# Designing a minibinder for a Toll/interleukin-1 receptor domain

The target is a Toll/interleukin-1 receptor domain-containing protein from Oculatella sp. FACHB-28, possibly just one domain of it.

Target sequence: MFVASAPHLDSSTDGTDQDVFISYSRADKTFVKSLYEKLSATGRGAWVDWEDIPITAEWWREIEAGIESTNTFVFIISPASVQSKVCRQEIDHAVFNHKRLLPIVWREGFEQEQVHPALRRHNWLFFRESDDSDQALQSLINVSSG

Starting binder sequence: GPFMKGKVKLDKKKNSLILNIEDKNGKKKEVEIEIPKGLKSLDELMKSQASKIKKEVKKVDPSDETGDLLRDLYYDLEVVFEKAQ

Folding the sequences together gives this model.
Amino acid sequence: MFVASAPHLDSSTDGTDQDVFISYSRADKTFVKSLYEKLSATGRGAWVDWEDIPITAEWWREIEAGIESTNTFVFIISPASVQSKVCRQEIDHAVFNHKRLLPIVWREGFEQEQVHPALRRHNWLFFRESDDSDQALQSLINVSSG
Amino acid sequence: GPFMKGKVKLDKKKNSLILNIEDKNGKKKEVEIEIPKGLKSLDELMKSQASKIKKEVKKVDPSDETGDLLRDLYYDLEVVFEKAQ
Repeated sequence: MFVASAPHLDSSTDGTDQDVFISYSRADKTFVKSLYEKLSATGRGAWVDWEDIPITAEWWREIEAGIESTNTFVFIISPASVQSKVCRQEIDHAVFNHKRLLPIVWREGFEQEQVHPALRRHNWLFFRESDDSDQALQSLINVSSG
Repeated sequence: GPFMKGKVKLDKKKNSLILNIEDKNGKKKEVEIEIPKGLKSLDELMKSQASKIKKEVKKVDPSDETGDLLRDLYYDLEVVFEKAQ
């Protein structure tokens, strides 16, 4: 169940479910696109910032609003994402707003100390290349509804 | 593997923001962003030149990691831009 489970939500909205925000490194964008499409196919939407380069001062306010409008904050853990300053800022904002945190490991090769402290206190889901992506997706859906 | 790194500086002679980029192979490259006379804010620069900036940065390194780099450097760009005013 997600915050958007209120009985008055318009079910005809473009399949966007505001329960999930996805924070990721642009190095992992292809995986995130695949995950986004699979979530959409199951009736769940995600708020994702697809832009590579910020083009307005409002970009950070748009990110903050996206995080605030969702119940679950998903962070895609990879060697690239643990080094991203913007991802750290997104995590900080999610923590400040008391969002449910759902860490997902896409690629290993990072040091545990590189992972944001708030995420280390949570169980991590694994979508590594060796993992069955359909089973991992179902686990994400199950965990994100708690 | 190594990831892209970057710094921002001001070239007062050219009235330009200079992105010094180290690509994932350790090679150092420079991207120049000229500041038109009379332009008042980084927002105006980005609104008017974002496509050009994306193109110039991708010429240096076409990898997906350039998006992370520019997002991480946005605040530094603003600080250095203010020094050019």

All structures and effects on binding described here come from computational prediction rather than measurement.

## Facing the target's loops

In the p.Gly67Asp variant of the binder, the predicted interaction with the target is strengthened. Gly67, in helix 2, only grazes target Arg26 and Asp52, whereas aspartate packs against both. The added contact near a positive arginine may outweigh the like charge of Asp52 and the loss of binder Lys54's packing on target Ile53. This design becomes the parent sequence, on which further changes are made.

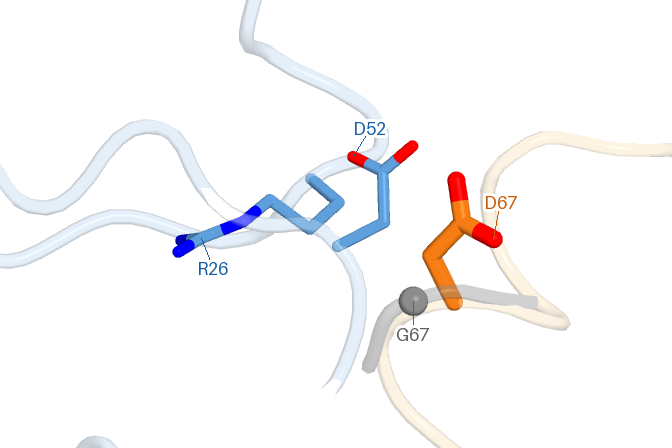
The p.Gly67Asp change beside target Arg26 and Asp52, with the old side chain gray, the new one orange and target residues blue. Dashes in these pictures mark polar contacts in a single prediction; the text counts only contacts that most of the models share.

Think of p.Arg71His as a large downgrade to predicted binding. Arg71, in helix 2, forms a salt bridge with target Asp49, hydrogen-bonds to the Glu51 backbone and packs against Arg26, Asp52 and Pro54. Histidine is shorter and mostly uncharged, so it probably cannot sustain this network, and no reliable bound arrangement emerges.

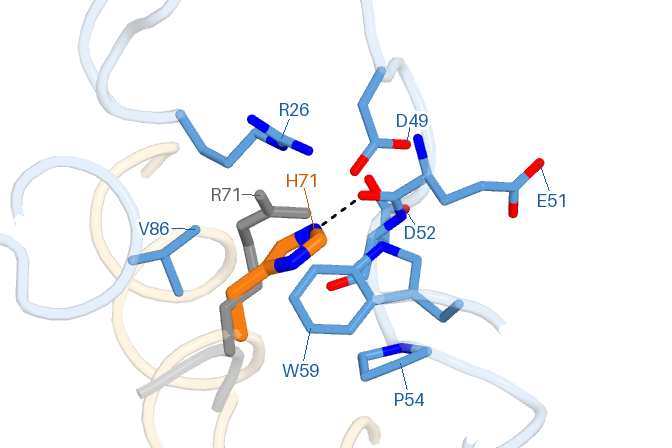
The p.Arg71His change among target Arg26, Asp49, Glu51, Asp52, Pro54, Trp59 and Val86.

The p.Ala50Ser change weakens modelled binding. Ala50, in helix 1, rests against target Ile53, while serine makes only faint contact. A polar hydroxyl is probably a poorer partner than a methyl group for this hydrophobic side chain.

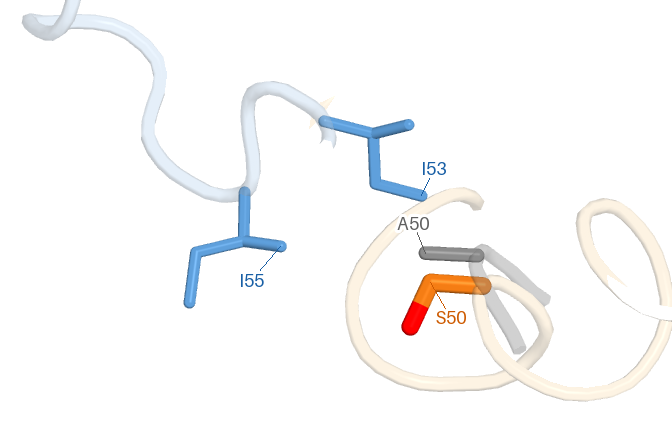
The p.Ala50Ser change near target Ile53 and Ile55.

Evaluating p.Asp67Lys suggests poorer predicted binding. Lysine keeps the packing on target Arg26 and Asp52 and replaces a like-charge pairing with a salt bridge to Asp52, although binder Lys54 loses its own bridge to that residue. Positive charge beside Arg26 may be the cost, but the contacts do not settle this. The parent sequence keeps Asp67.

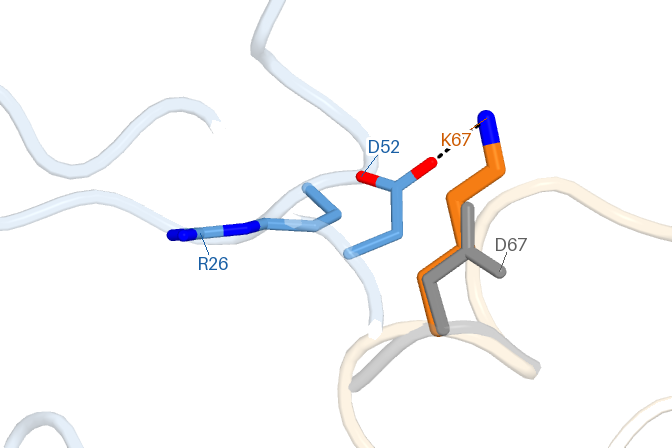
The p.Asp67Lys change beside target Arg26 and Asp52.

## Around target Trp59

With p.Tyr75Phe in place, predicted binding is about the same as for the parent sequence. Both rings, on helix 2, pack against target Trp59 and Trp60, and phenylalanine also meets Val86 and Gln89. The ring therefore seems to matter more than the hydroxyl. Tyr75 is retained.

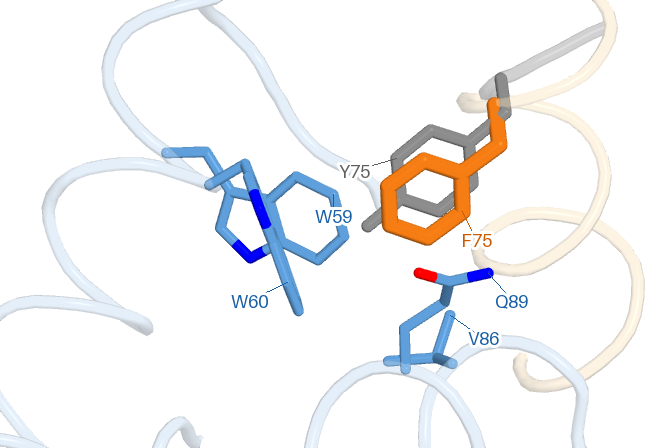
The p.Tyr75Phe change with target Trp59, Trp60, Val86 and Gln89.

Binding after p.Arg71Lys and p.Tyr74Trp together is provisionally predicted to be far weaker. The model finds no dependable placement for this design. Lysine keeps the charge of Arg71 but lacks its broad hydrogen-bonding group, while tryptophan adds bulk where Tyr74, in helix 2, packs on target Pro54 and Trp59. Either change could be responsible.

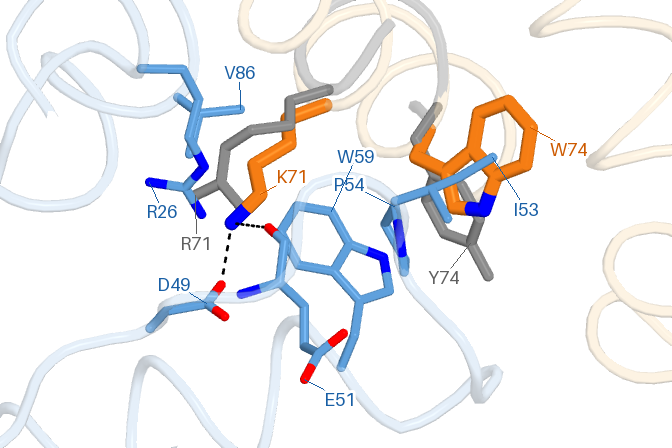
The p.Arg71Lys and p.Tyr74Trp changes with target Arg26, Asp49, Glu51, Ile53, Pro54, Trp59 and Val86.

## Target Ile53 and the adjoining loop

In the p.Leu70Asp variant, the computed interaction is greatly weakened. Leu70, in helix 2, packs against target Ile53, but with aspartate the complex cannot be modelled with confidence. Pressing a charge against a hydrophobic residue probably costs the side chain its water without supplying a partner.

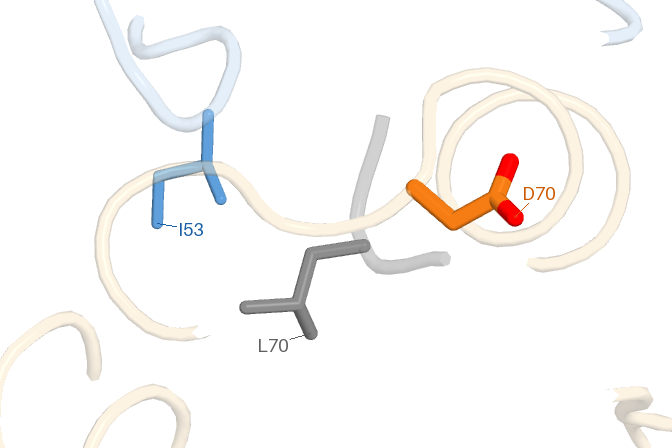
The p.Leu70Asp change by target Ile53, with the variant laid onto the parent's pose.

Think of p.Leu70Ile as an upgrade to predicted binding. Isoleucine preserves the hydrophobic contact with target Ile53, which binder Lys54 and Tyr74 now also touch, and binder Asp76 packs on target Lys85. The Lys54 bridge to target Asp52 and binder Asp43's contact with target Thr56 are lost. The same shifts accompany p.Asp67Lys, so they alone cannot explain the gain; isoleucine's branching may simply fit better. This design becomes the parent sequence.

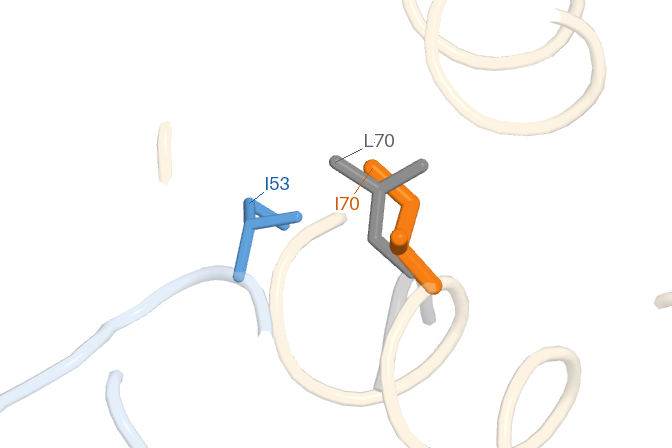
The p.Leu70Ile change beside target Ile53.

The p.Arg71Tyr change sharply weakens modelled binding. Tyrosine keeps the hydrogen bond to the target's Glu51 backbone but loses the Asp49 salt bridge and the packing on Arg26 and Asp52. Binder Lys54 and Ile70 also leave target Ile53, and new contacts with target Ile55 apparently do not compensate.

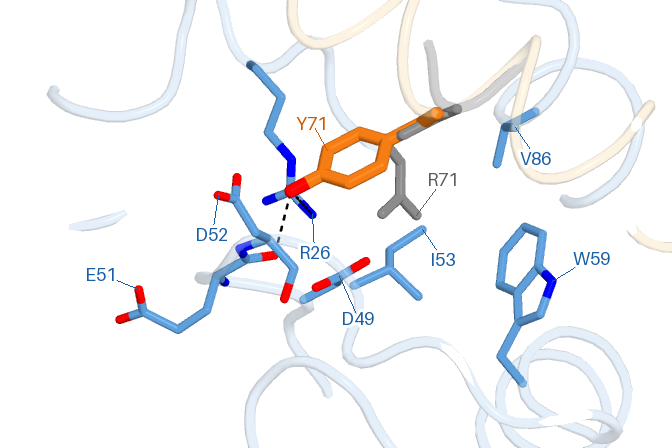
The p.Arg71Tyr change among target Arg26, Asp49, Glu51, Asp52, Ile53, Trp59 and Val86.

Evaluating p.Asp43Asn with p.Arg71Tyr suggests far poorer predicted binding. In helix 1, Asn43 hydrogen-bonds to the backbone of target Ala57, which Asp43 only brushes. Tyr71 now packs on target Met1, Val3 and Ile53 and bonds to the Ile53 backbone, with no bridge to Asp49. Since p.Arg71Tyr alone is also very damaging, it probably accounts for the loss.

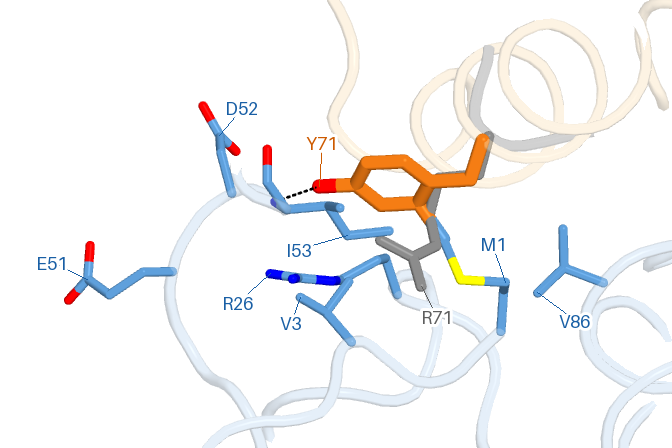
The p.Arg71Tyr change in this design, with target Met1, Val3, Arg26, Glu51, Asp52, Ile53 and Val86.

## Helix 1 and a binder loop

With p.Met46Pro in place, predicted binding roughly matches that of the parent sequence. Met46, in helix 1, packs on target Ala57, whereas proline has no consistent target contact. That packing seems to contribute little, and even helix-disrupting proline is tolerated. Met46 stays.

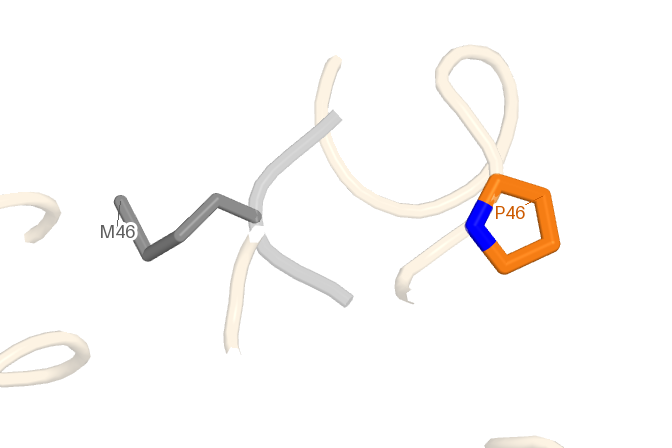
The p.Met46Pro change, with the old binder laid onto the new pose and no target residue close enough to draw.

Binding after p.Lys12Glu is tentatively predicted to be unchanged. Neither side chain at this loop position has a lasting contact with the target, which probably explains why reversing the charge matters so little. The change is not kept.

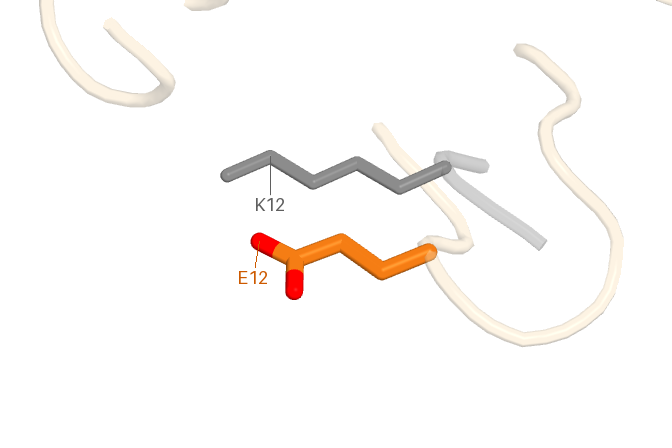
The p.Lys12Glu change, with no target residue close enough to draw.

In the variant combining p.Met46Phe and p.Asp76Gln, the computed interaction is much weakened. Phe46 extends beyond target Ala57 to Pro54, Thr56 and Trp59, while neutral Gln76, in helix 2, gives up aspartate's salt bridge with target Lys85. The binder shifts, and its Phe3 leaves target Pro79 and Ala80. The added bulk, the lost charge or both may be responsible.

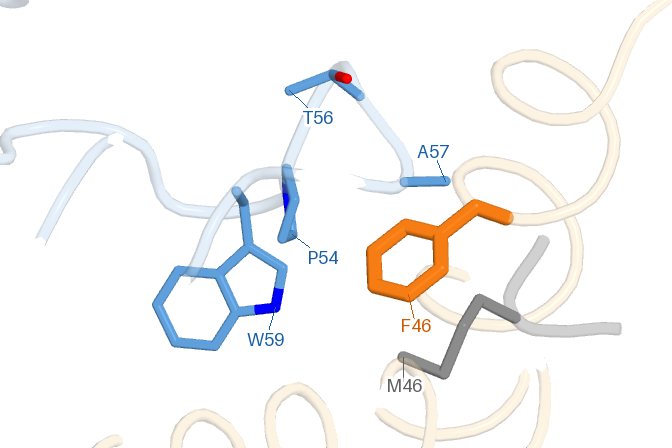
The p.Met46Phe change with target Pro54, Thr56, Ala57 and Trp59.

Think of p.Lys12Gln as a neutral change for predicted binding. Like lysine and glutamate, glutamine forms no persistent target contact here, so this position appears indifferent to charge. Lys12 is retained.

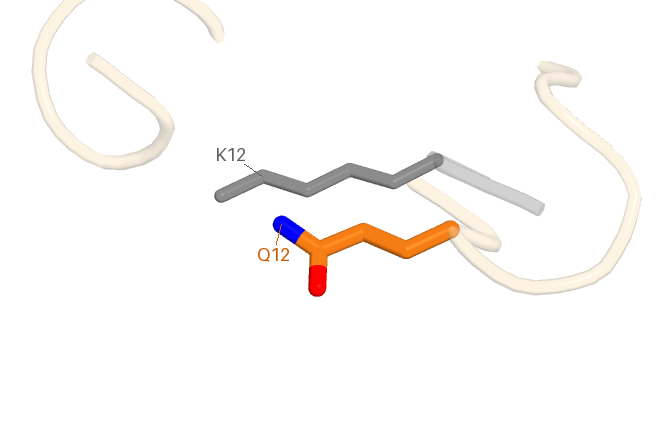
The p.Lys12Gln change, with no target residue near enough to show.

## Along helix 2

The p.Asp68Thr change severely weakens modelled binding. Asp68 hydrogen-bonds to target Ser25 and the Arg26 backbone, whereas threonine loses these bonds and merely skims Ser84. Its lone hydroxyl presumably cannot replace a carboxylate that accepts hydrogen bonds through both oxygens.

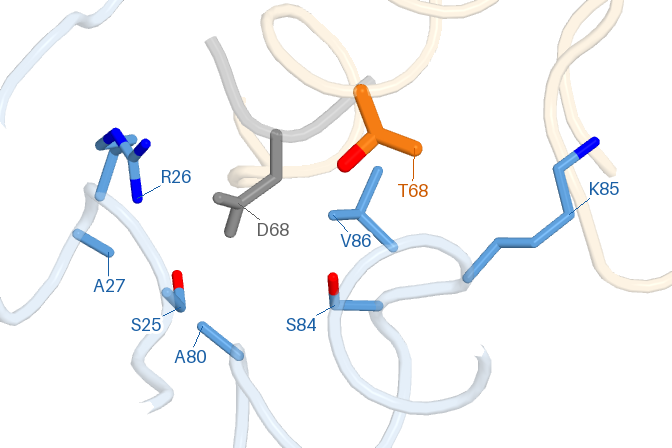
The p.Asp68Thr change with target Ser25, Arg26, Ala27, Ala80, Ser84, Lys85 and Val86.

Evaluating p.Asp72His suggests much poorer predicted binding. Asp72 packs on target Lys85 and hydrogen-bonds to the backbone of Lys85 and Val86, both in a helix. A compact, negative side chain suits exposed backbone NH groups. Histidine probably cannot reproduce this geometry, and the model yields no trustworthy complex.

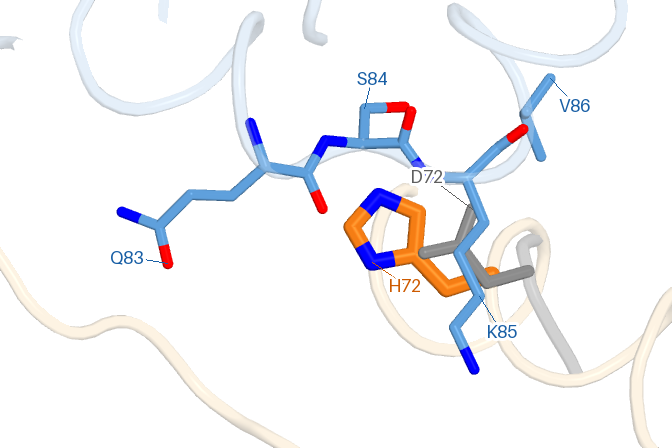
The p.Asp72His change with target Gln83, Ser84, Lys85 and Val86.

With p.Asp72Trp in place, predicted binding is far weaker than for the parent sequence. Again the binder has no reliable placement. Tryptophan's large ring cannot accept the backbone hydrogen bonds that aspartate does, which supports the inference that this site needs a small acceptor.

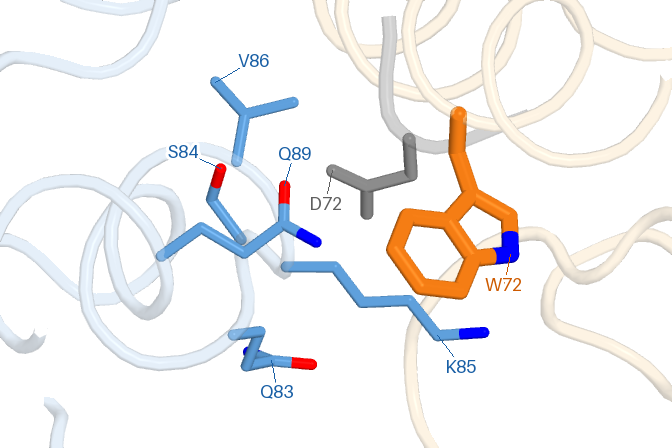
The p.Asp72Trp change with target Gln83, Ser84, Lys85, Val86 and Gln89.

Binding after p.Arg71Trp is provisionally predicted to fall steeply. No convincing bound arrangement is found. Like histidine and tyrosine, tryptophan offers a ring in place of the long, charged side chain that reaches target Asp49 and the Glu51 backbone.

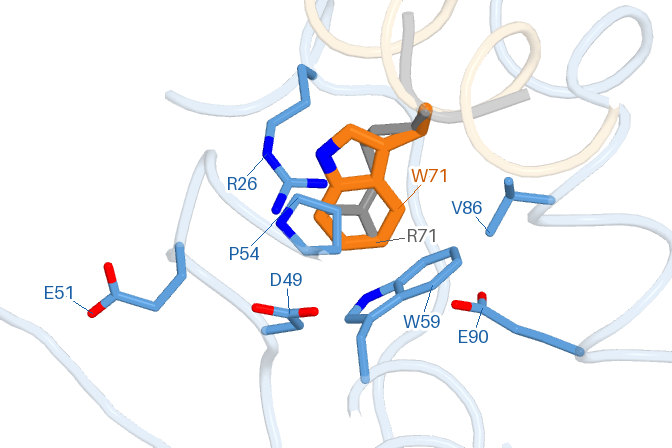
The p.Arg71Trp change among target Arg26, Asp49, Glu51, Pro54, Trp59, Val86 and Glu90.

In the variant combining p.Leu42Pro and p.Tyr74Met, the predicted interaction is strengthened. Position 42, in helix 1, only grazes target Ala57 with either residue. Tyr74 packs on target Ile53 and Pro54, whereas Met74 packs on Pro54 and Trp59, and binder Glu78 gains contact with target Trp60. Flexible methionine may fit this hydrophobic surface better, but neither change is tested alone, so neither can take the credit. Both are kept.

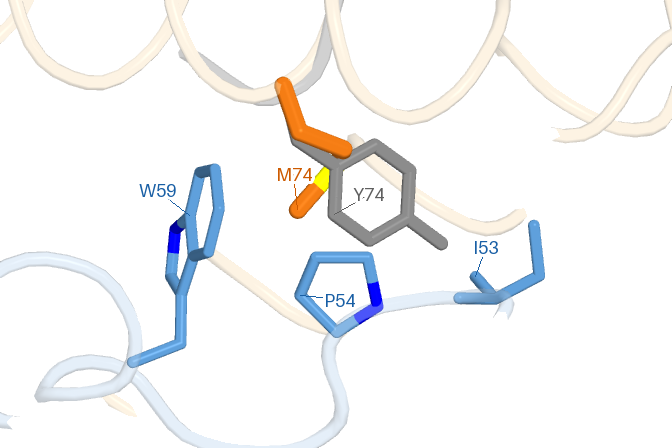
The p.Tyr74Met change with target Ile53, Pro54 and Trp59.

## What the target wants from a binder

The best design carries p.Leu42Pro, p.Gly67Asp, p.Leu70Ile and p.Tyr74Met. Its interface is modelled with confidence, and its predicted binding is far better than that of the starting binder.

Final binder sequence: GPFMKGKVKLDKKKNSLILNIEDKNGKKKEVEIEIPKGLKSPDELMKSQASKIKKEVKKVDPSDETDDLIRDLMYDLEVVFEKAQ

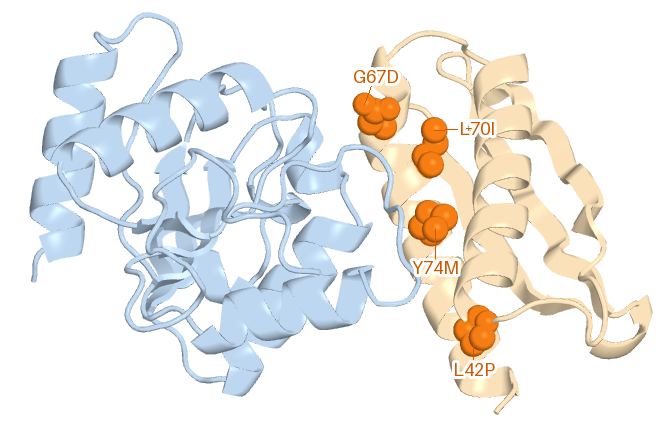
The whole final complex, with the target pale blue, the binder pale orange and side chains that differ from the start as orange spheres.

The predictions favor an interface carried by the binder's helix 2, with precisely placed charged residues. Arg71 reaches target Asp49 and the Glu51 backbone, Asp68 bonds to target Ser25 and Arg26, and Asp72 meets the backbone of target Lys85 and Val86. Aspartate is preferred to glycine or lysine at binder position 67. Binder Asp76 pairs with target Lys85, although its contribution is not isolated.

Beside these, the predictions favor hydrophobic packing: binder Ile70 and Ala50 toward target Ile53, an aromatic ring at position 75 against target Trp59 and Trp60, and Met74, tested only alongside Pro42, against target Pro54 and Trp59. Binder position 12 tolerates differing charges, and the contact made by Met46 appears dispensable.

The changes to avoid are rings at binder positions 71 and 72, threonine at 68, and polar or charged replacements at 50 and 70. Additional contacts, even a new salt bridge, do not by themselves guarantee better predicted binding.